Engineer: The target is subunit F of a bacterial V-type ATP synthase: MPKIAIIADKQTCLPFSGIGIDAVICQTSGETGRVLRKLSEEGYEVIFVSESLAANCLEVIEEISEQKTSLTITIVPDFSREFSRVAEQRLRNLIKKAVGMELPE

The starting binder is a 125-residue nanobody: QVQLQESGGGLVQAGGSLRLSCTTSGFTFSIFPMSWFRQAPGEEREFVGEISDDGDSTRYADSVKGRFTISRDNAKNTFYLQMNSLKTEDTAVYYCARSFVSFGPPEGEKYYDPWGQGTQVTVSS

This is the structural model for those sequences.
């Protein structure tokens, strides 16, 4: 299984904990920027970042993307109000597309 | 698969010292804060302390502050609990747990996954 992380709020991260994805809960863009820089050195193939957390660290995202061509950082929609089965399935589909395999249930 | 395994528990006299280890595998250890909890018989699980992902910050429950020290070795995927000046009330099963909240302590046990199986510490008078 490829090395994957997701950086999002608690509700978005919970379904992905324990299934082989490193789910990291961040509450601010400042935390997100620091986490992204650390993850960029840890051999991830894909990092998913929720839109609201990514909004104020786009410069960090662009910098890492230019320097680490083997790493893809993908911004995904926020589900901060209510996480749904549809939103979870959309995230699962995005991850499947990015890594070419099904996630464990 | 993600695994946490505690070791180093045992019987020790009050005033003594003991060092616990938590060995981890199956995840990127260096990006997660790590915590120790304990549970005495008939009681709820109690937070003991937490160390940040880089090891630069620690925090402790008031009941152990000044006596317990948490450290980590990211190259070995292991973190430790040094317990000094042990008291009989420190008797408990000690658990290590991974926090999946970046920076700062999470609220409640649901922010920790996975948990170790626990190691018994018994402090005799």
């Amino acid at each position: 299984m490829p090395k994957i992380a997701i950086i999002a709020d608690k509700q978005t991260c919970l379904p992905f904990s324990g299934i082989g994805i490193d789910a990291v809960i961040c509450q601010t863009s400042g935390e997100t920027g620091r986490v992204l820089r650390k993850l960029s050195e840890e051999g991830y193939e894909v990092i998913f970042v929720s839109e609201s957390l990514a909004a104020n660290c786009l410069e960090v995202i662009e910098e890492i993307s230019e320097q680490k061509t083997s790493l893809t950082i993908t911004i995904v929609p926020d589900f901060s109000r209510e996480f749904s089965r549809v939103a979870e399935q959309r995230l699962r589909n995005l991850i499947k597309k990015a890594v070419g395999m099904e996630l464990p249930e | 698969q993600v695994q946490l395994q505690e070791s180093g528990g045992g019987l020790v006299q009050a005033g003594g010292s003991l060092r616990l280890s938590c060995t981890t595998s199956g995840f990127t250890f260096s990006i997660f804060p790590m915590s120790w909890f304990r549970q005495a018989p008939g009681e709820e699980r109690e937070f003991v302390g937490e160390i940040s992902d880089d090891g630069d910050s620690t925090r402790y429950a008031d009941s152990v502050k000044g006596r317990f020290t948490i450290s980590r070795d990211n190259a070995k995927n292991t973190f430790y609990l040094q317990m000094n000046s042990l008291k009989t009330e420190d008797t408990a099963v000690y658990y290590c747990a991974r926090s999946f909240v970046s920076f700062g302590p999470p609220e409640g046990e649901k922010y920790y996954d996975p948990w170790g199986q626990g190691t018994q510490v018994t402090v005799s008078s």

Where does it sit?

Analyst: Over the target's strand from D22 to C26, flanked by helical residues K10, L14 and S17 on one side and E31, R34, V35, K38 and L39 on the other. Loop residues K3, G18, E42 and Y44 complete the site. Numbering is sequential along each chain, with no antibody scheme. All structures and outcomes here are a computer model's predictions, not measurements.

Engineer: Each trial is compared with the reference, the best design so far. What does V101R in CDR3 do?

Analyst: It ranks worse than the start. The valine rests against the target's I25, and with arginine the binder cannot be placed reliably. A long, charged side chain probably suits that nonpolar neighbour poorly.

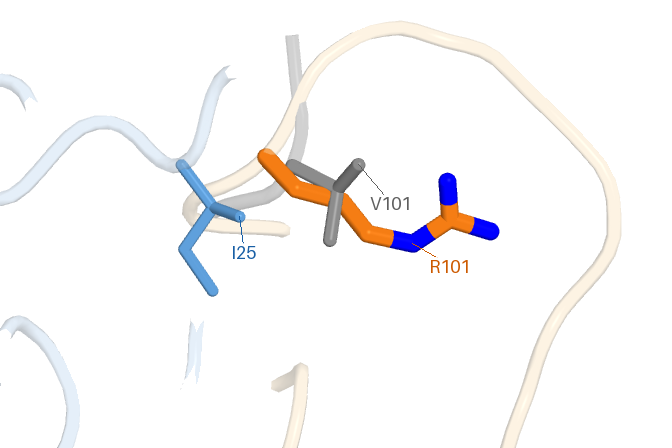
V101R beside target I25, with the old side chain gray, the new one orange and the target blue. In every panel, a dashed line is a polar contact in that particular model; the text counts only contacts that most of the models share.

Engineer: How about S30H in CDR1 with F100Y in CDR3?

Analyst: A large predicted loss. S30 hydrogen-bonds to target K38 and E42, while F100 lies against target L14, S17 and I25 and pairs its backbone with that of I25. The variant has no dependable pose. Histidine's bulk or tyrosine's hydroxyl could be responsible.

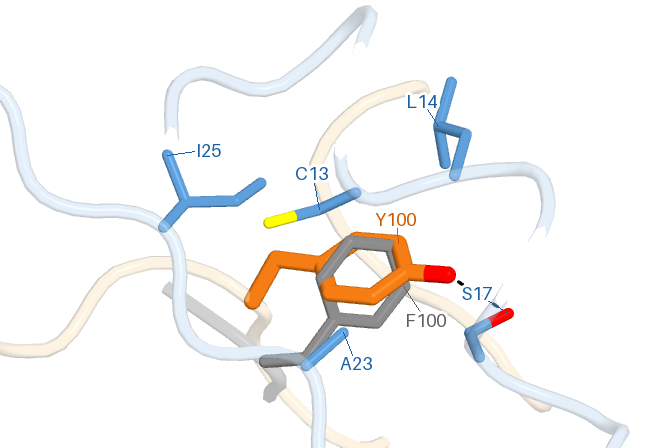
F100Y among target C13, L14, S17, A23 and I25.

Engineer: And D53L in CDR2?

Analyst: It ranks far worse. The aspartate forms salt bridges with the target's R34 and K38, and the leucine variant's placement is uncertain. Leucine presumably gives up that attraction without supplying enough in return.

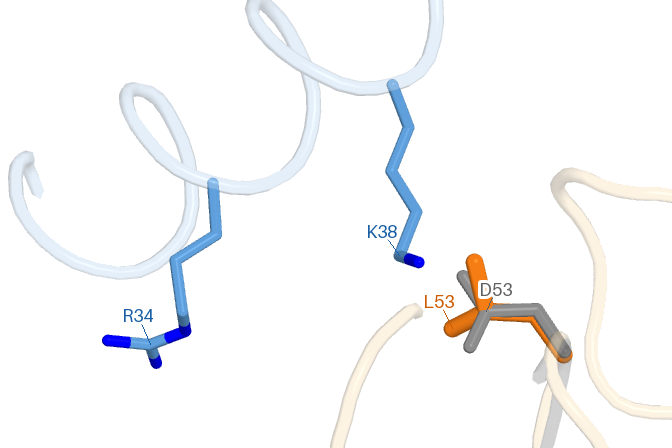
D53L near target R34 and K38.

Engineer: What about reversing a charge in CDR3 with K110E?

Analyst: That ranks better and becomes the reference. The lysine sits close to the target's K10, so a glutamate resting there plausibly relieves repulsion. Elsewhere, binder V2 reaches target G18, T28 adds a backbone hydrogen bond to target D22, and F32 meets target A23, though F103 leaves target R34.

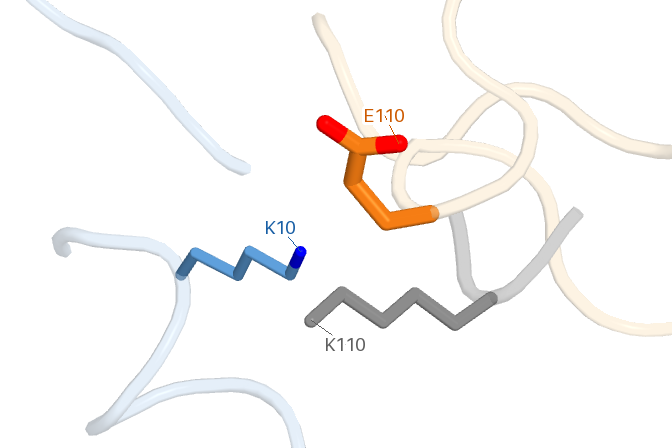
K110E next to target K10.

Engineer: With E110 carried forward, what do D53G and D113R do?

Analyst: The predicted effect is strongly negative. In the reference, D53 leans on target K38, and D113 in CDR3 hydrogen-bonds to target S17. Glycine removes one side chain and arginine reverses the other's charge, but no trustworthy pose emerges, and neither mutation can be singled out.

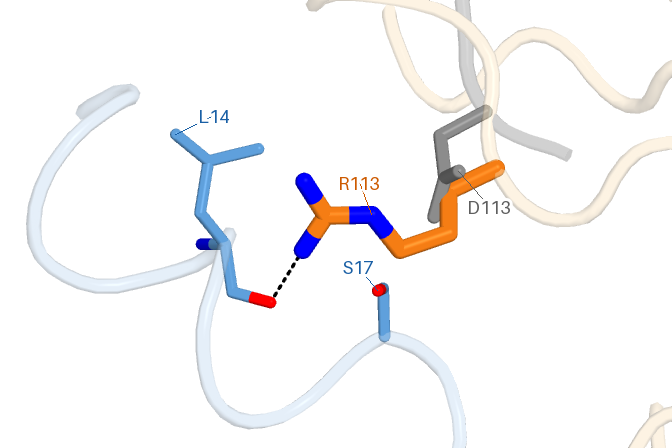
D113R with target L14 and S17.

Engineer: Suppose position 110 is neutral, with E110Q?

Analyst: It is expected to be a weaker binder. Glutamine loses the contact with target K10 and only grazes target L14. Binder T28 gains target E42, but its backbone bond to target D22 goes, as does the contact of V2 with target G18. The negative charge seems to matter.

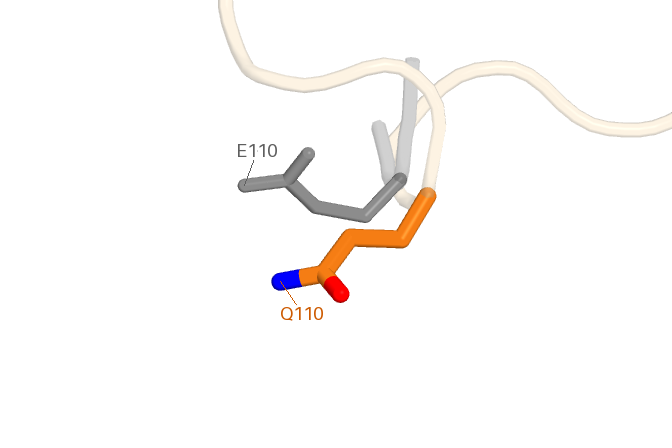
E110Q, with the old binder laid onto the new pose and no target residue close enough to draw.

Engineer: How does I31L in CDR1 fare?

Analyst: It ranks far worse. I31 nestles among the target's D22, K38, L39 and E42, and with leucine the complex is no longer modelled with confidence. The two side chains are isomers, which suggests that this spot is sensitive to branching.

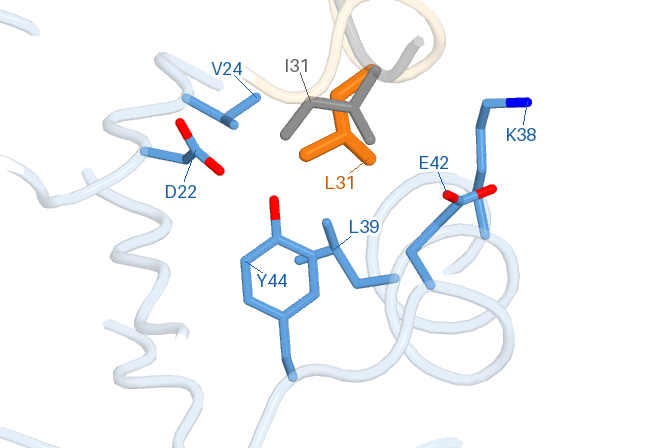
I31L surrounded by target D22, V24, K38, L39, E42 and Y44.

Engineer: And R98T, at the base of CDR3?

Analyst: A predicted loss. Arginine only brushes target S17, and threonine makes no lasting contact. However, binder V2, T28 and F32 lose their packing against target G18, K3 and D22 respectively, so the arginine may help position its neighbours.

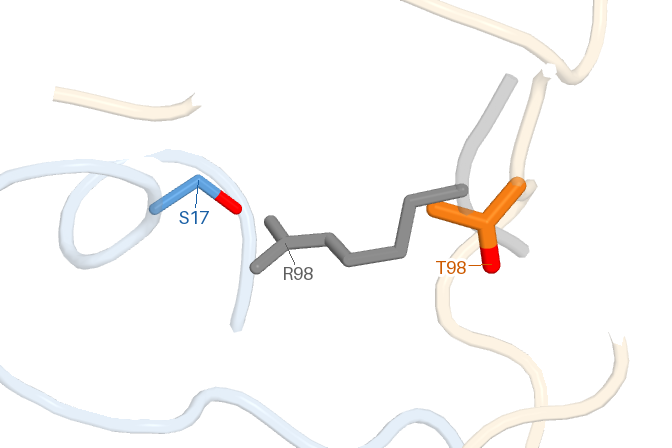
R98T near target S17.

Engineer: What happens with Y111P in CDR3?

Analyst: The predicted loss is large. The tyrosine has just a glancing contact with target K10 in this reference, yet proline leaves the pose unresolved. Proline restricts the backbone and may distort the loop.

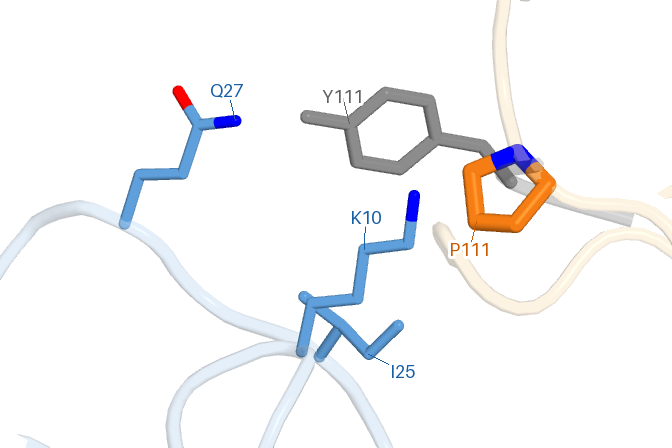
Y111P with target K10, I25 and Q27.

Engineer: And Y111H, which keeps an aromatic ring?

Analyst: It ranks worse. Histidine holds no steady contact in place of tyrosine's light touch on target K10. So small a change in contacts does not really explain the result.

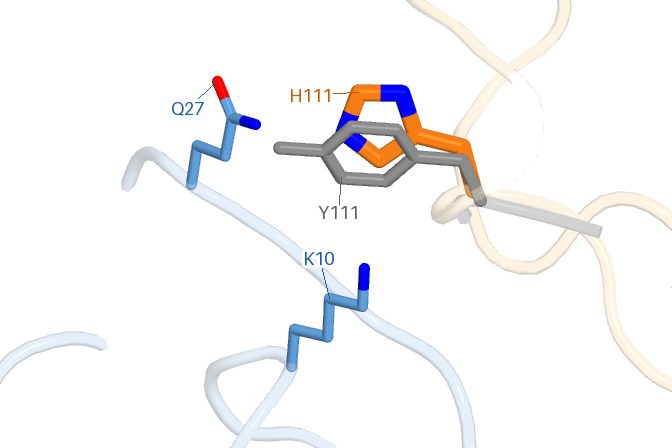
Y111H with target K10 and Q27.

Engineer: What does E110A do?

Analyst: Its predicted effect is negative. Where glutamate lies against target K10, alanine only skims K10 and L14. With lysine, glutamine and alanine all ranking below glutamate, attraction to K10 probably counts beyond the simple removal of repulsion.

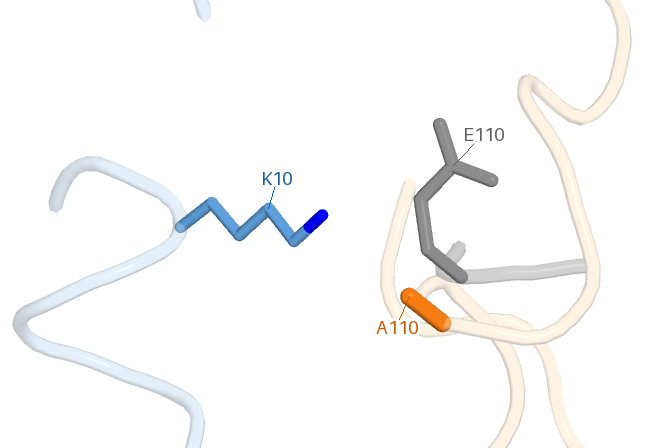
E110A beside target K10.

Engineer: How about D53W together with S102P in CDR3?

Analyst: A predicted gain, and the pair joins E110 in the reference. W53 keeps the contact with target K38 and adds target V35. Proline, lacking an amide hydrogen, gives up serine's backbone bond to target I25 but fits against target V24 and V35. Binder F103 also regains target R34. Covering this nonpolar patch may outweigh the lost bond, though neither mutation is tested alone.

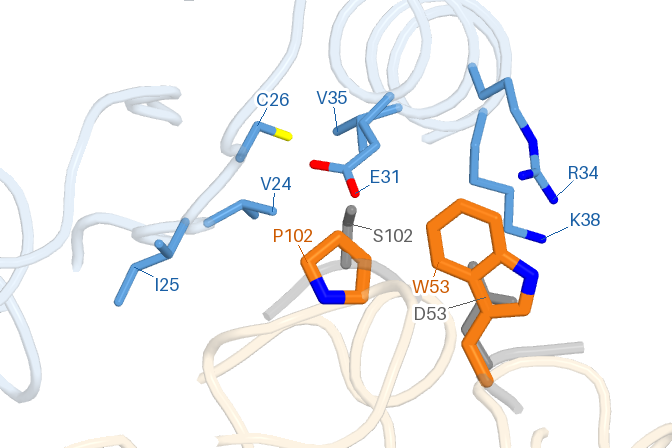
S102P and D53W with target residues including V24, I25, R34, V35 and K38.

Engineer: On that background, what do I31L and P102A do?

Analyst: They rank worse. A102 restores the backbone bond to target I25 but loses target V24 and V35. L31 keeps target K38 and L39 while losing D22 and E42. Binder T28 also stops packing against target K3, and S30 loses its hydrogen bond to target E42. The restored bond apparently cannot cover these losses.

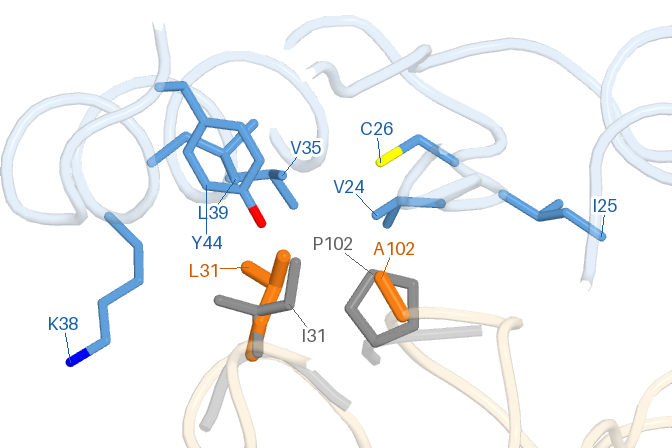
I31L and P102A with target residues including V24, I25, V35, K38 and L39.

Engineer: And I31A with Y111R?

Analyst: That is expected to be a much weaker binder. Alanine is probably too short to fill the place of I31 between the target's strand and helix, and arginine replaces a ring that now rests on target K10 and I25. The pose is uncertain, and either mutation could be the cause.

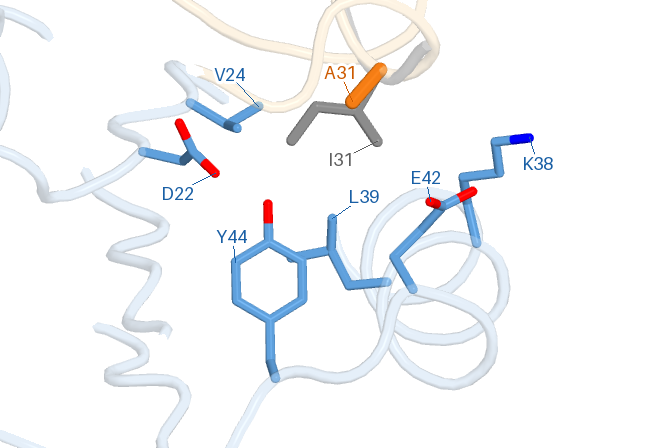
I31A laid onto the earlier design's pose, among target D22, V24, K38, L39, E42 and Y44.

Engineer: What about F103M in CDR3?

Analyst: It ranks about the same, so the reference keeps F103. Phenylalanine covers the target's E31, R34 and V35, and methionine retains E31 and V35. A flexible nonpolar side chain appears to serve about as well as the ring.

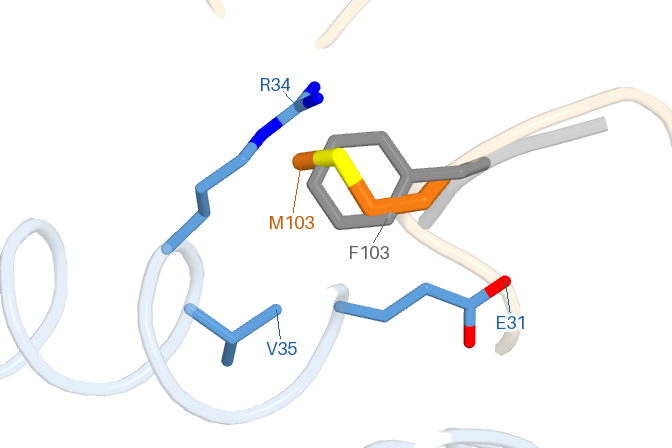
F103M against target E31, R34 and V35.

Engineer: How does F32D in CDR1 do?

Analyst: It ranks far worse. The ring lies across D22, A23 and V24 of the target's strand, and the variant finds no convincing placement. Aspartate likely sacrifices that packing while bringing a negative charge near the target's D22.

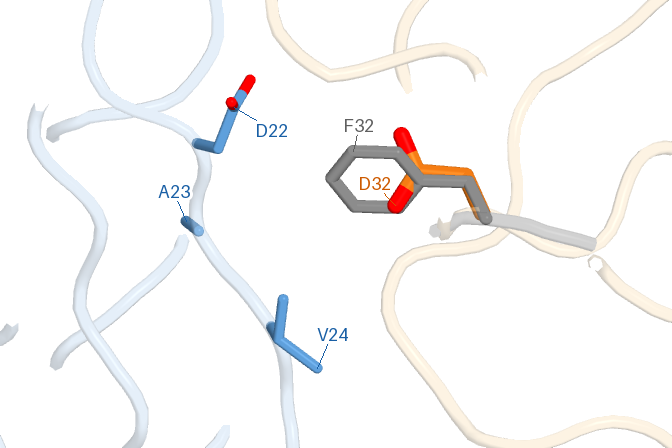
F32D laid onto the earlier design's pose, beside target D22, A23 and V24.

Engineer: And F32I combined with W53Q?

Analyst: The predicted effect is strongly negative. Two aromatic rings go, one from the target's strand and one from its V35 and K38, and no reliable pose remains. The smaller replacements may cover those surfaces poorly, but their separate effects are unknown.

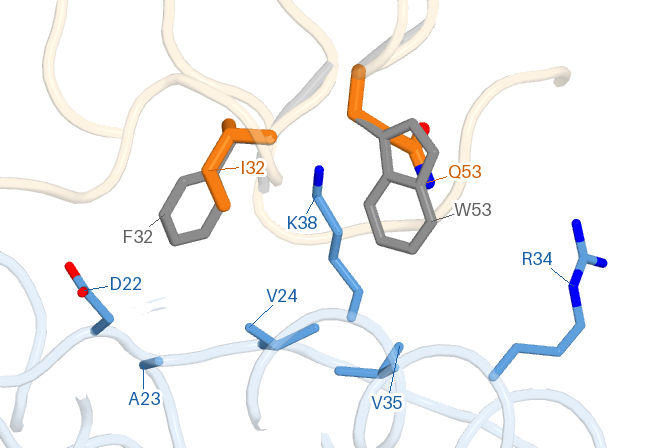
F32I and W53Q laid onto the earlier design's pose, with target D22, A23, V24, R34, V35 and K38.

Engineer: What does F100L do?

Analyst: It ranks better and becomes the reference. Leucine drops the contact with target L14 but keeps S17 and I25, including the backbone bond to I25. Binder V101 also regains contact with I25, so the smaller side chain may let the loop settle against the strand.

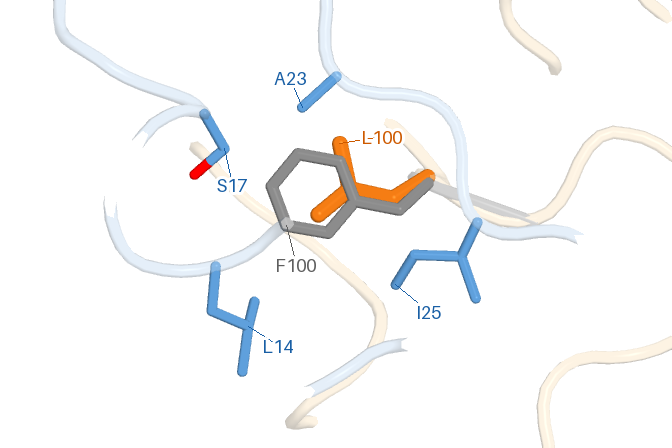
F100L among target L14, S17, A23 and I25.

Engineer: Which design is best overall?

Analyst: The one carrying D53W, F100L, S102P and K110E. It ranks far better than the start, and its confidently predicted interface includes a salt bridge from E110 to target K10. Its sequence is: QVQLQESGGGLVQAGGSLRLSCTTSGFTFSIFPMSWFRQAPGEEREFVGEISWDGDSTRYADSVKGRFTISRDNAKNTFYLQMNSLKTEDTAVYYCARSLVPFGPPEGEEYYDPWGQGTQVTVSS

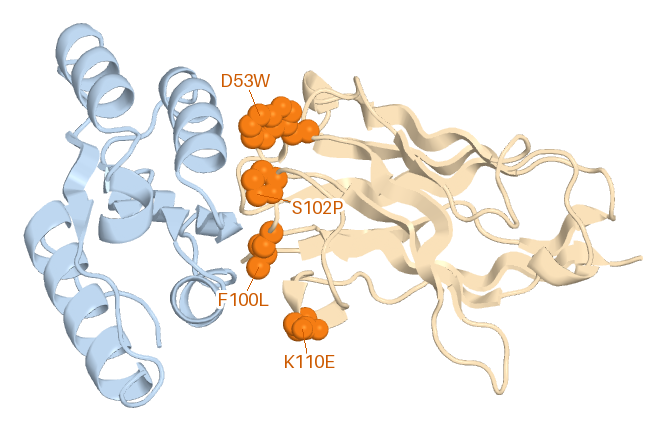
The whole final complex, with the target pale blue, the binder pale orange and side chains that differ from the start as orange spheres.

Engineer: So what does this target want from a binder?

Analyst: The predictions favor closely fitting nonpolar side chains over the target's strand and adjoining helix. In CDR1, that means isoleucine at 31 and phenylalanine at 32. In CDR3, they favor leucine at 100 and valine at 101 against target I25, with tyrosine at 111. Tryptophan at 53 and proline at 102 are favored as a pair around target V35, while 103 takes phenylalanine or methionine.

Polar contacts surround that core. Glutamate at 110 faces target K10, R98 and D113 hydrogen-bond to target S17, T28 to target K3, D22 and Y44, and S30 to target E42. The predictions argue against aspartate at 32, arginine at 101, a neutral or positive residue at 110, threonine at 98, proline or histidine at 111, and even the change of branching from isoleucine to leucine at 31.